# Designing an antibody Fv against a Streptomyces DUF4873 domain-containing protein

Target sequence: MTTYDGPATVTAGGTEYEVTARLTSTSTEWYGSLDVPDGEAAWAIFNTDDHTLRIGDREASFVAQGAGTDMDIQGSGRPPFGS

Starting Fv, numbered sequentially along each chain: VH: EVKLHQSGAELVNPGASVKISCKAPGYTSTNDAIEWVKQRPGHGLEWIGEINVRTGWTNYNEKFKDKATFTADTSSNTAYMQLSSLTSDDSAVYYCAKGPFIYWGQGTTVTVSS VL: DIELTQSPSSMYASLGERVTITCKASQDIYGLLNWFQQKPGKSPKTLIYHATRLQDGVPSRFSGSGSGQDYSLIISSLEFEDMGIYYCLQYNKSPYTFGGGTKLELK

Folding the sequences together gives this model.
């Protein structure tokens, strides 16, 4: 079980948004929450159906699960953090 | 125009359960949650909670966590809300909404008889 | 919980009048607020989403403004069909909450 707490970049609809991520990875999934700094970013991320989360030079897709600036996410594929 | 379709009105006995459906068109976004809302005369509107029909993730208003249970059928793009242990306080019109709160269902009236 | 306080709770207005309805949040909601209209026996109809964005099919006499904690719905020139109850709601922070409503009646 691996965690990440730090800055991340969301790309949604071709636009990049800087967020703070609090993430957990297990052997089968990764998930967590994003602290999104403004309502425009939260709206865009929630209402776009293709998002990626980038940490350093790694990125992965995710599903935004709820609206708002404290946004829960479910990761897809390999986590963009950890080993 | 996007329209959410809810199941029909229910007349039920106290202590019973009811399950309300909310179907969205198949062309809607995969990231949208379905919101559930209760409306009673004199009590305004109350958010019950939400479900992401793609992932099954749920978020309940604490007030309703022992009353409502959300499920979804991703293949039919349908969300369900089950209300349990019904009392007269549960008599209301229940709405679903999507996108967030942009598109509304037509409402489902639940009446709990004696 | 975030409280939304709508003002006024009810009002009378004349055809052609400019109408302003306000919604004050107990904390910043970052523009994650919608306005909707409800007529007797009907489902809600969203007018404005994300504080300022006009929903498709809604007449351009409707507009939304505000940021932070203070939001307004404006009807630039009231029409007969605009009678009903208007609500704000926020979806920034769970539990999502509604204003108490504003009943708009023709004078």
């Amino acid at each position: 079980m691996t965690t990440y707490d730090g800055p991340a970049t969301v790309t949604a609809g071709g636009t990049e948004y800087e967020v703070t991520a609090r993430l957990t990875s297990t052997s089968t999934e990764w998930y967590g929450s994003l602290d999104v700094p403004d309502g425009e970013a939260a709206w865009a991320i929630f209402n776009t159906d293709d998002h990626t989360l980038r940490i350093g030079d790694r990125e992965a897709s995710f599903v935004a699960q709820g609206a708002g600036t404290d946004m829960d996410i479910q990761g897809s594929g390999r986590p963009p953090f950890g080993s | 125009e996007v329209k959410l379709h809810q199941s029909g009105a229910e007349l039920v006995n106290p202590g019973a359960s009811v399950k309300i459906s909310c179907k969205a068109p198949g062309y809607t976004s995969t990231n949208d949650a379905i919101e559930w809302v209760k409306q009673r005369p004199g009590h305004g509107l109350e958010w019950i909670g939400e479900i992401n029909v793609r992932t099954g993730w749920t978020n309940y208003n604490e007030k309703f966590k022992d009353k409502a249970t959300f499920t979804a059928d991703t293949s039919s793009n349908t969300a369900y809300m089950q209300l349990s242990s019904l009392t007269s306080d549960d008599s209301a019109v229940y709405y679903c909404a999507k996108g967030p709160f942009i598109y509304w269902g037509q409402g489902t009236t639940v009446t709990v008889s004696s | 919980d975030i409280e939304l306080t709508q003002s006024p709770s009810s009002m009378y207005a004349s055809l052609g009048e400019r109408v302003t309805i306000t919604c004050k949040a107990s904390q910043d909601i970052y523009g994650l607020l919608n306005w909707f209209q409800q007529k007797p026996g009907k489902s809600p109809k969203t007018l404005i989403y994300h504080a300022t964005r006009l929903q498709d099919g809604v007449p351009s006499r409707f507009s939304g403004s505000g940021s932070g904690q203070d939001y307004s719905l404006i009807i630039s020139s009231l029409e007969f069909e605009d009678m009903g109850i208007y609500y704000c709601l926020q979806y920034n922070k769970s539990p999502y909450t509604f204003g108490g409503g504003t009943k708009l009646e023709l004078k």

All structures and binding effects here are a model's predictions, not measurements.

## Heavy W57N

Q: Heavy W57, in CDR-H2, rests against target Q65 and D72. What happens with asparagine there?

A: Predicted affinity falls sharply, and the model cannot place the antibody reliably. A small amide probably cannot replace the broad surface that tryptophan lays across this patch. The starting design remains the running best.

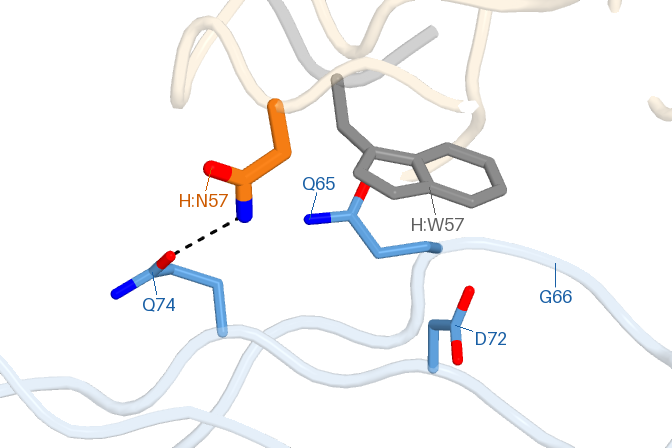
Heavy W57N, with the old side chain gray, the new one orange, and target Q65, G66, D72 and Q74 blue. Throughout, dashed lines are the polar contacts of just the one model drawn; a bond that most other predictions lack is treated as absent in the text.

## Light R53D/Y91W

Q: Light R53 (CDR-L2) forms a salt bridge with target E40, and light Y91 (CDR-L3) lies against target W43. How do a reversed charge and a larger ring fare together?

A: The mutant is a much poorer predicted binder, with no dependable pose. Aspartate could repel E40 and tryptophan could crowd W43, but their effects cannot be separated.

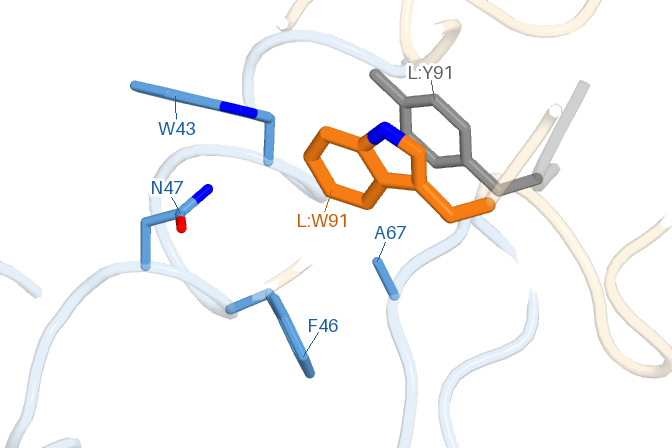
Light Y91W with target W43, F46, N47 and A67.

## Light Y49F

Q: Light Y49, a framework residue, also touches target W43. Does its hydroxyl matter?

A: Predicted binding is essentially unchanged. Phenylalanine keeps the W43 contact, suggesting that the ring is the useful part. The running best keeps tyrosine.

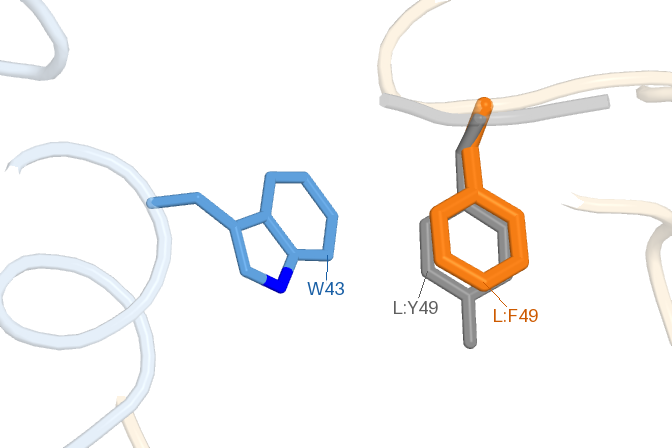
Light Y49F beside target W43.

## Light R53Y

Q: What if tyrosine replaces light R53, the salt-bridge partner of target E40?

A: Predicted affinity holds about level, and the change is not kept. Light Y53 makes no lasting target contact, while heavy P100 gains one with target A67. The salt bridge seems dispensable here, perhaps because exposed ion pairs gain little over being surrounded by water.

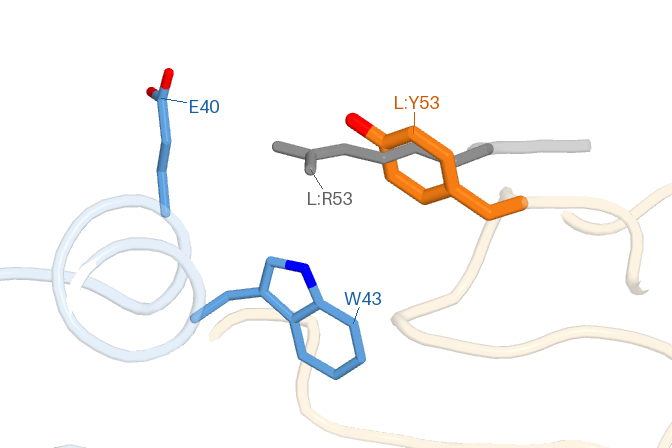
Light R53Y with target E40 and W43.

## Heavy N31S/P100A

Q: Heavy N31 (CDR-H1) grazes target F46 and D49, while heavy P100 (CDR-H3) sits against target W43 and F46. What follows from shrinking both?

A: The mutant is about as likely to bind, by the model, and is not adopted. Heavy S31 meets target F46 and A64 and hydrogen-bonds to target H51, and heavy S29 gains a bond to D49. Alanine retains proline's partners, so a small nonpolar group may suffice at position 100.

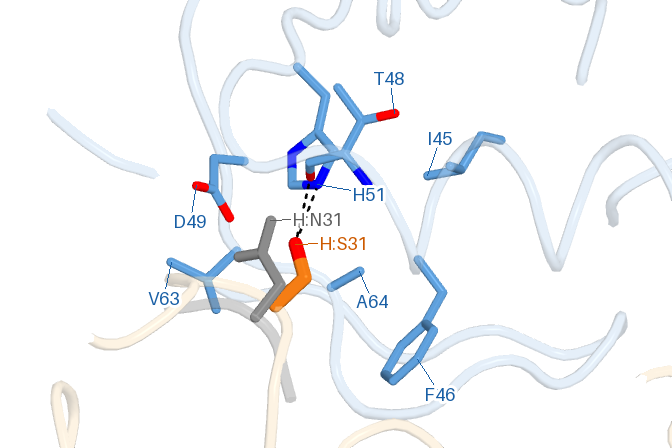
Heavy N31S with target F46, D49, H51 and A64.

## Heavy G99S/light Y30Q

Q: Heavy G99 (CDR-H3) only brushes target W43 and N47, and light Y30 (CDR-L1) leans on target T69. What do serine and glutamine do in their places?

A: Predicted binding is improved, and this mutant becomes the running best. Heavy S99 reaches target F46. Light Q30 still touches T69 and adds a hydrogen bond to the backbone of target G39. Serine may fill a small gap and the flexible amide may suit the exposed backbone, but neither change is tested alone.

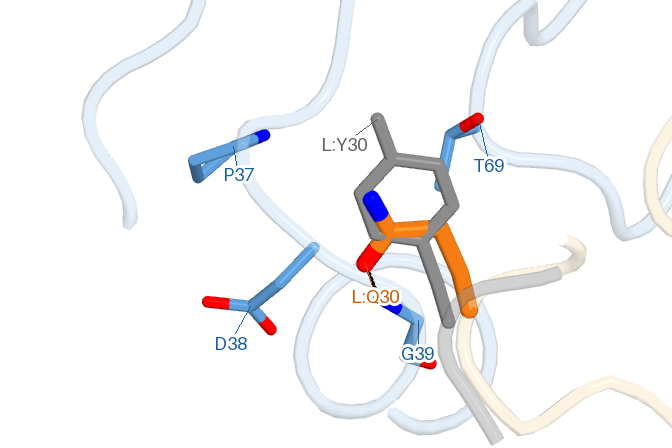
Light Y30Q with target P37, D38, G39 and T69.

## Light L32I

Q: In the running best, light L32 (CDR-L1) nestles against target G39, W43 and G68. Can its isomer stand in?

A: The change is expected to reduce affinity. Isoleucine keeps G39 and G68 but misses W43, and light H50 trades its hydrogen bond to target E40 for one to the G39 backbone. Branching nearer the main chain probably fits this spot less well.

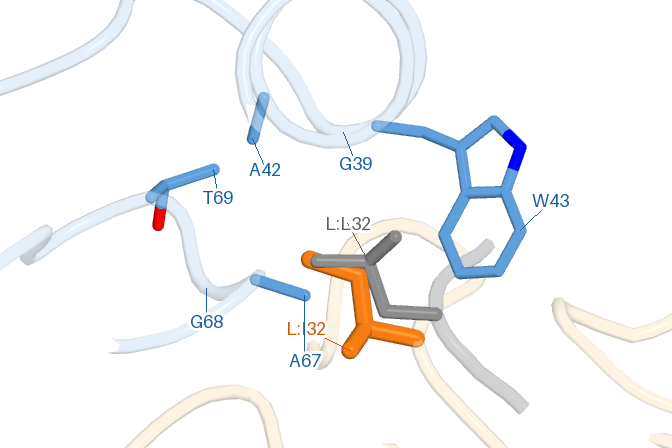
Light L32I with target G39, W43 and G68.

## Heavy D32L

Q: Heavy D32, in CDR-H1, has no persistent target contact. What does swapping its charge for leucine do?

A: Predicted affinity barely moves, so aspartate stays. Leucine does not engage the target either, which probably explains the indifference. Nearby, heavy S29 gains a hydrogen bond to target D49 and heavy N31 loses contact with target F46.

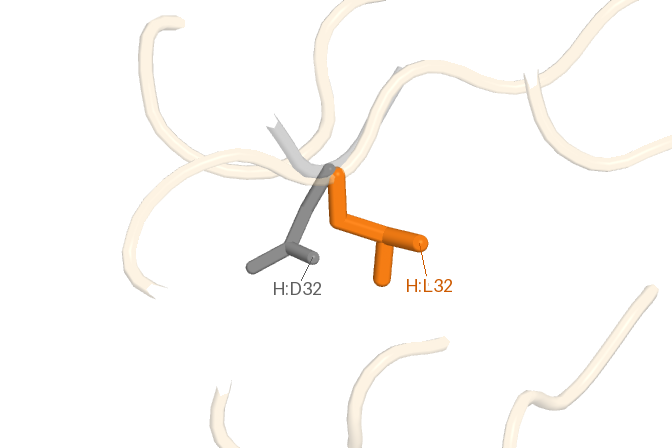
Heavy D32L, with no target residue close enough to draw.

## Heavy W57Y/light L32Q

Q: Heavy W57 covers target Q65 and D72, and light L32 meets target G39, W43 and G68. How does a more polar residue at each site fare?

A: The mutant is a poorer predicted binder. Heavy Y57 keeps both partners and hydrogen-bonds to D72. Light Q32 keeps G39 and bonds to the target's A67 backbone but loses W43 and G68. The new bonds apparently fail to repay the lost nonpolar surface, though either change could be responsible.

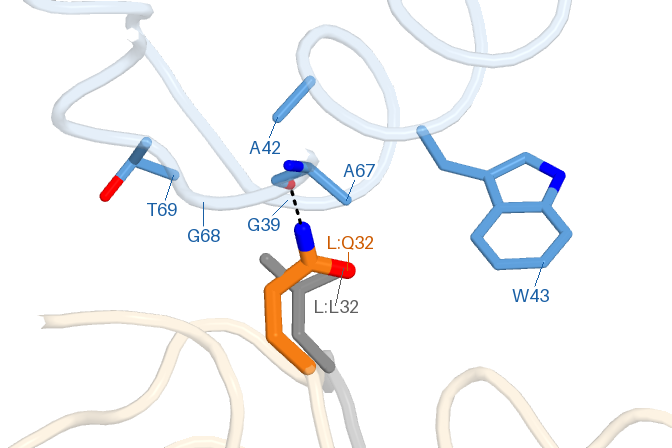
Light L32Q with target G39, W43, A67 and G68.

## Heavy R54K/W57F

Q: Heavy R54 (CDR-H2) has no stable target contact in the running best, while heavy W57 lies on target Q65 and D72. What about lysine and phenylalanine?

A: Predicted affinity falls. Heavy K54 stays unengaged and F57 touches the same residues as tryptophan, so the contacts offer no clear explanation. The smaller ring is a plausible but unproven cause.

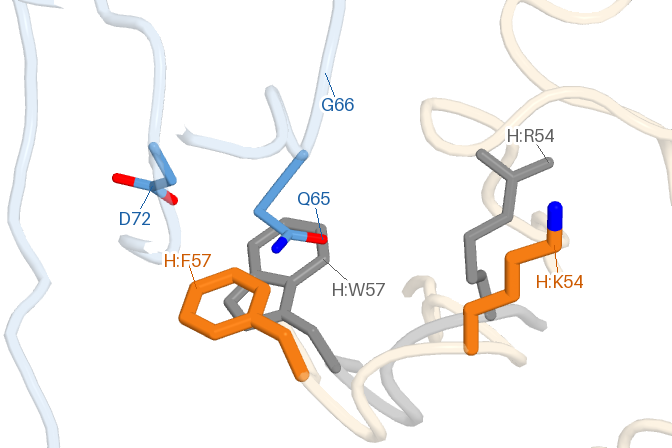
Heavy R54K/W57F with target Q65, G66 and D72.

## Heavy N31L/light R53K

Q: Heavy N31 now hydrogen-bonds to the target's F46 backbone and touches F46 and A64. Light R53 pairs with target E40 and contacts W43. What do leucine and lysine bring?

A: Predicted binding is greatly reduced. Heavy L31 touches only target D49, and light K53 loses the salt bridge and merely skims W43. Since R53Y gave up that bridge without a predicted cost, suspicion leans toward leucine, whose side chain cannot hydrogen-bond.

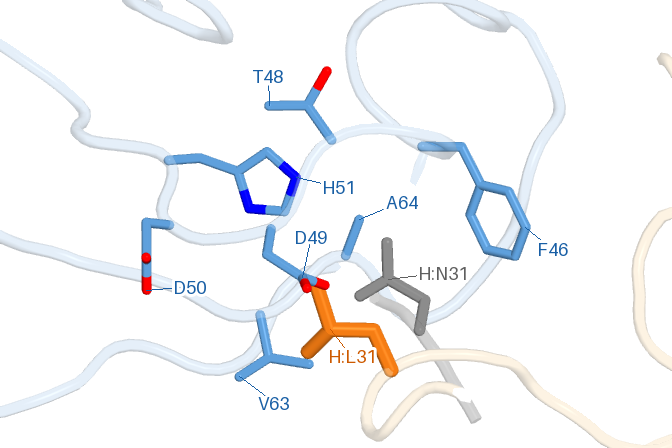
Heavy N31L with target F46, D49 and A64.

## Heavy W57Q/light H50N

Q: Heavy W57 spans target Q65 and D72. Light H50 (CDR-L2) hydrogen-bonds to target E40 and presses against E40 and W43. Can amides replace both rings?

A: By the model, this mutant is far less likely to bind, and no trustworthy pose emerges. As with W57N, losing tryptophan's surface could be enough, so the effect of H50N remains unknown.

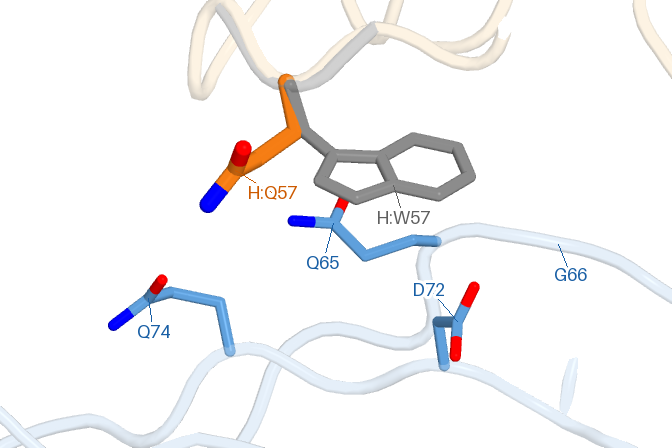
Heavy W57Q, overlaid on the earlier design's pose, with target Q65, G66, D72 and Q74.

## Heavy T30D/light L32F

Q: Heavy T30 (CDR-H1) bonds to the target's T48 backbone and touches D49, while light L32 contacts target G39, W43 and G68. What happens with an acid at the first site and a ring at the second?

A: The pair is expected to reduce affinity. Heavy D30 bonds through its backbone to D49 and touches target V63. Light F32 adds target A42 and A67, but light N92 loses a hydrogen bond to target T69 and heavy T55 leaves V63. The ring may disturb its neighbors, or the acid may sit poorly near D49.

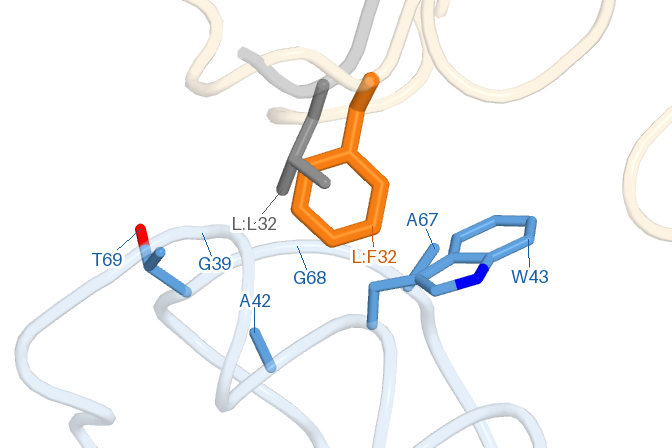
Light L32F with target G39, A42, W43, A67 and G68.

## Light N92F

Q: Light N92, in CDR-L3, hydrogen-bonds to both the backbone and side chain of target T69. What does phenylalanine do here?

A: Predicted affinity rises, and N92F joins heavy G99S and light Y30Q in the running best. The ring lies against T69, and the two backbones share a hydrogen bond, which needs no polar side chain. Covering threonine's methyl group may be worth more than an exposed polar bond.

Elsewhere, heavy A33 reaches target F46, heavy N52 bonds to the Q65 backbone, and heavy W57 touches G66. Light Q30 lets go of T69, and light L32 of G68.

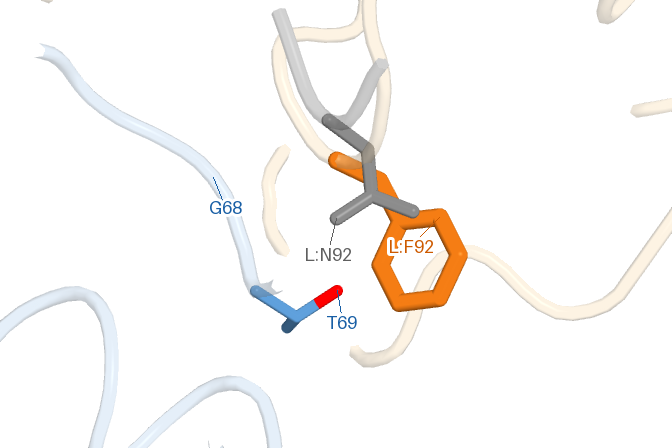
Light N92F with target G68 and T69.

## Heavy D32L

Q: With light F92 in place, heavy D32 still makes no regular target contact. How does leucine fare in this setting?

A: Predicted binding is again about the same, and the change is left out. Leucine remains unengaged. Heavy N31 and A33 lose contact with target F46 while N31 gains a bond to the A64 backbone, apparently an even trade.

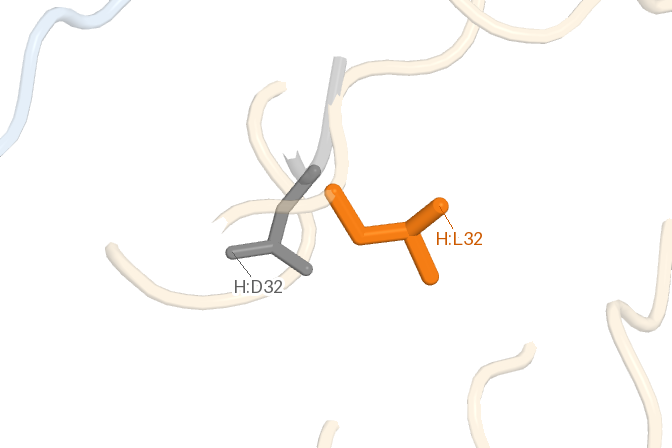
Heavy D32L, with no target residue near enough to show.

## Light L32A

Q: Light L32 now rests on target G39 and W43. What if it is trimmed to alanine?

A: Predicted affinity drops steeply. Alanine hardly reaches G39 and misses W43, probably leaving a gap. Light H50 loses its bond to target E40 and heavy W57 its contact with G66. Gains elsewhere, including a salt bridge from heavy R54 to target D49, do not compensate.

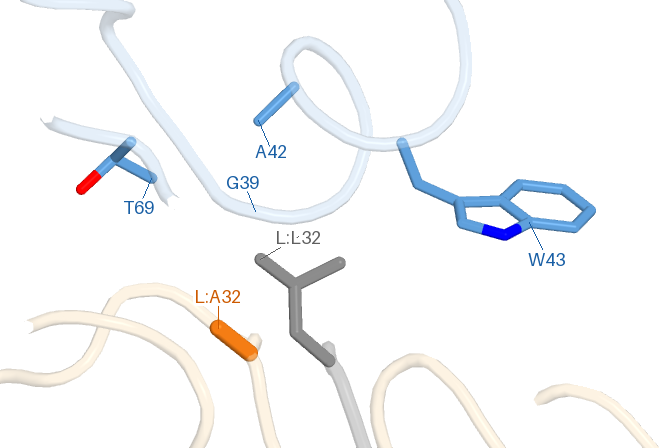
Light L32A with target G39, A42, W43 and T69.

## Heavy R54G/light Y96N

Q: Heavy R54 just grazes target V63, and light Y96 (CDR-L3) hydrogen-bonds to the target's A67 backbone. What follows from shortening both?

A: The result is a much poorer predicted binder. Neither new residue holds on to the target, and the pose shifts. Heavy N31 and A33 stop packing against target F46, heavy N52 loses its Q65 backbone bond, and heavy D32 comes near the like charge of target D49. Asparagine is probably too short to reach A67, though glycine could also loosen CDR-H2.

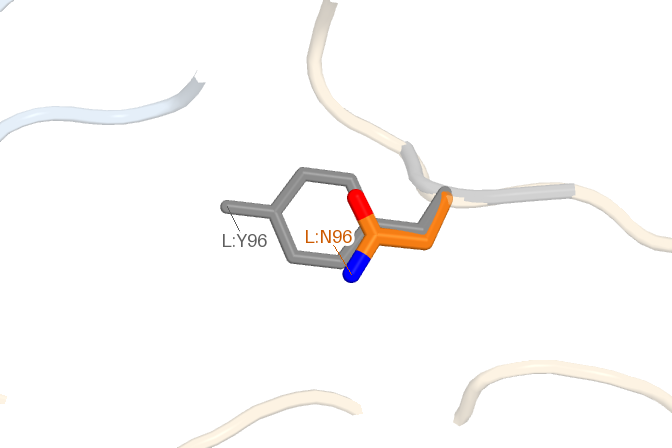
Light Y96N, with the old binder overlaid on the new pose and no target residue close enough to draw.

## Heavy N31L

Q: In the running best, heavy N31 touches target F46 and hydrogen-bonds to target N47. What does leucine do on its own?

A: Predicted binding is reduced, so asparagine stays. Leucine finds no lasting target contact. Together with the serine tolerated in N31S/P100A, this suggests that the site suits a small hydrogen-bonding residue.

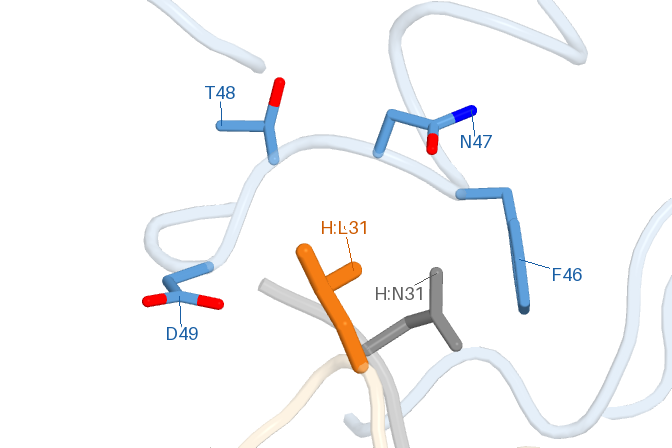
Heavy N31L with target F46, N47, T48 and D49.

## What this target wants from a binder

The overall best carries heavy G99S and light Y30Q/N92F. It is a far better predicted binder than the starting design, with a moderately confident modelled interface.

Final Fv: VH: EVKLHQSGAELVNPGASVKISCKAPGYTSTNDAIEWVKQRPGHGLEWIGEINVRTGWTNYNEKFKDKATFTADTSSNTAYMQLSSLTSDDSAVYYCAKSPFIYWGQGTTVTVSS VL: DIELTQSPSSMYASLGERVTITCKASQDIQGLLNWFQQKPGKSPKTLIYHATRLQDGVPSRFSGSGSGQDYSLIISSLEFEDMGIYYCLQYFKSPYTFGGGTKLELK

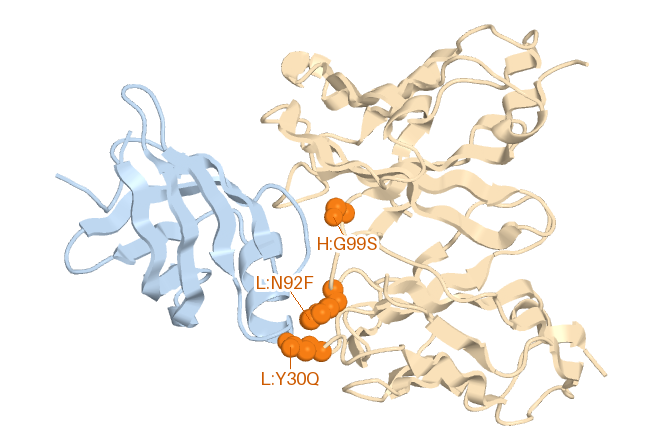
The final complex, with the target pale blue, the binder pale orange, and side chains that differ from the start as orange spheres.

The predictions favor close packing around the target's helical W43 and F46. Light L32, Y49, H50 and Y91 surround W43. Position 32 does best with leucine, while 49 accepts tyrosine or phenylalanine. Compact heavy A33, S99 and P100 meet F46, with a small polar residue at heavy 31 beside them.

On target Q65, G66 and D72, the model prefers a large aromatic, tryptophan, at heavy 57, with heavy N52 and T55 hydrogen-bonding to Q65. Target T69 suits phenylalanine at light 92. Light Q30 and Y96 bond to the target backbone at G39 and A67, although neither is tested alone. Heavy 32 and the light R53 salt bridge appear to matter less.

The predictions argue against small amides at heavy 57, leucine at heavy 31, and shrinking or reshaping light L32. An acid facing target E40 and a shorter residue at light 96 are also suspect, though only from paired changes. Extra contacts alone do not ensure higher predicted affinity, especially when existing packing is lost.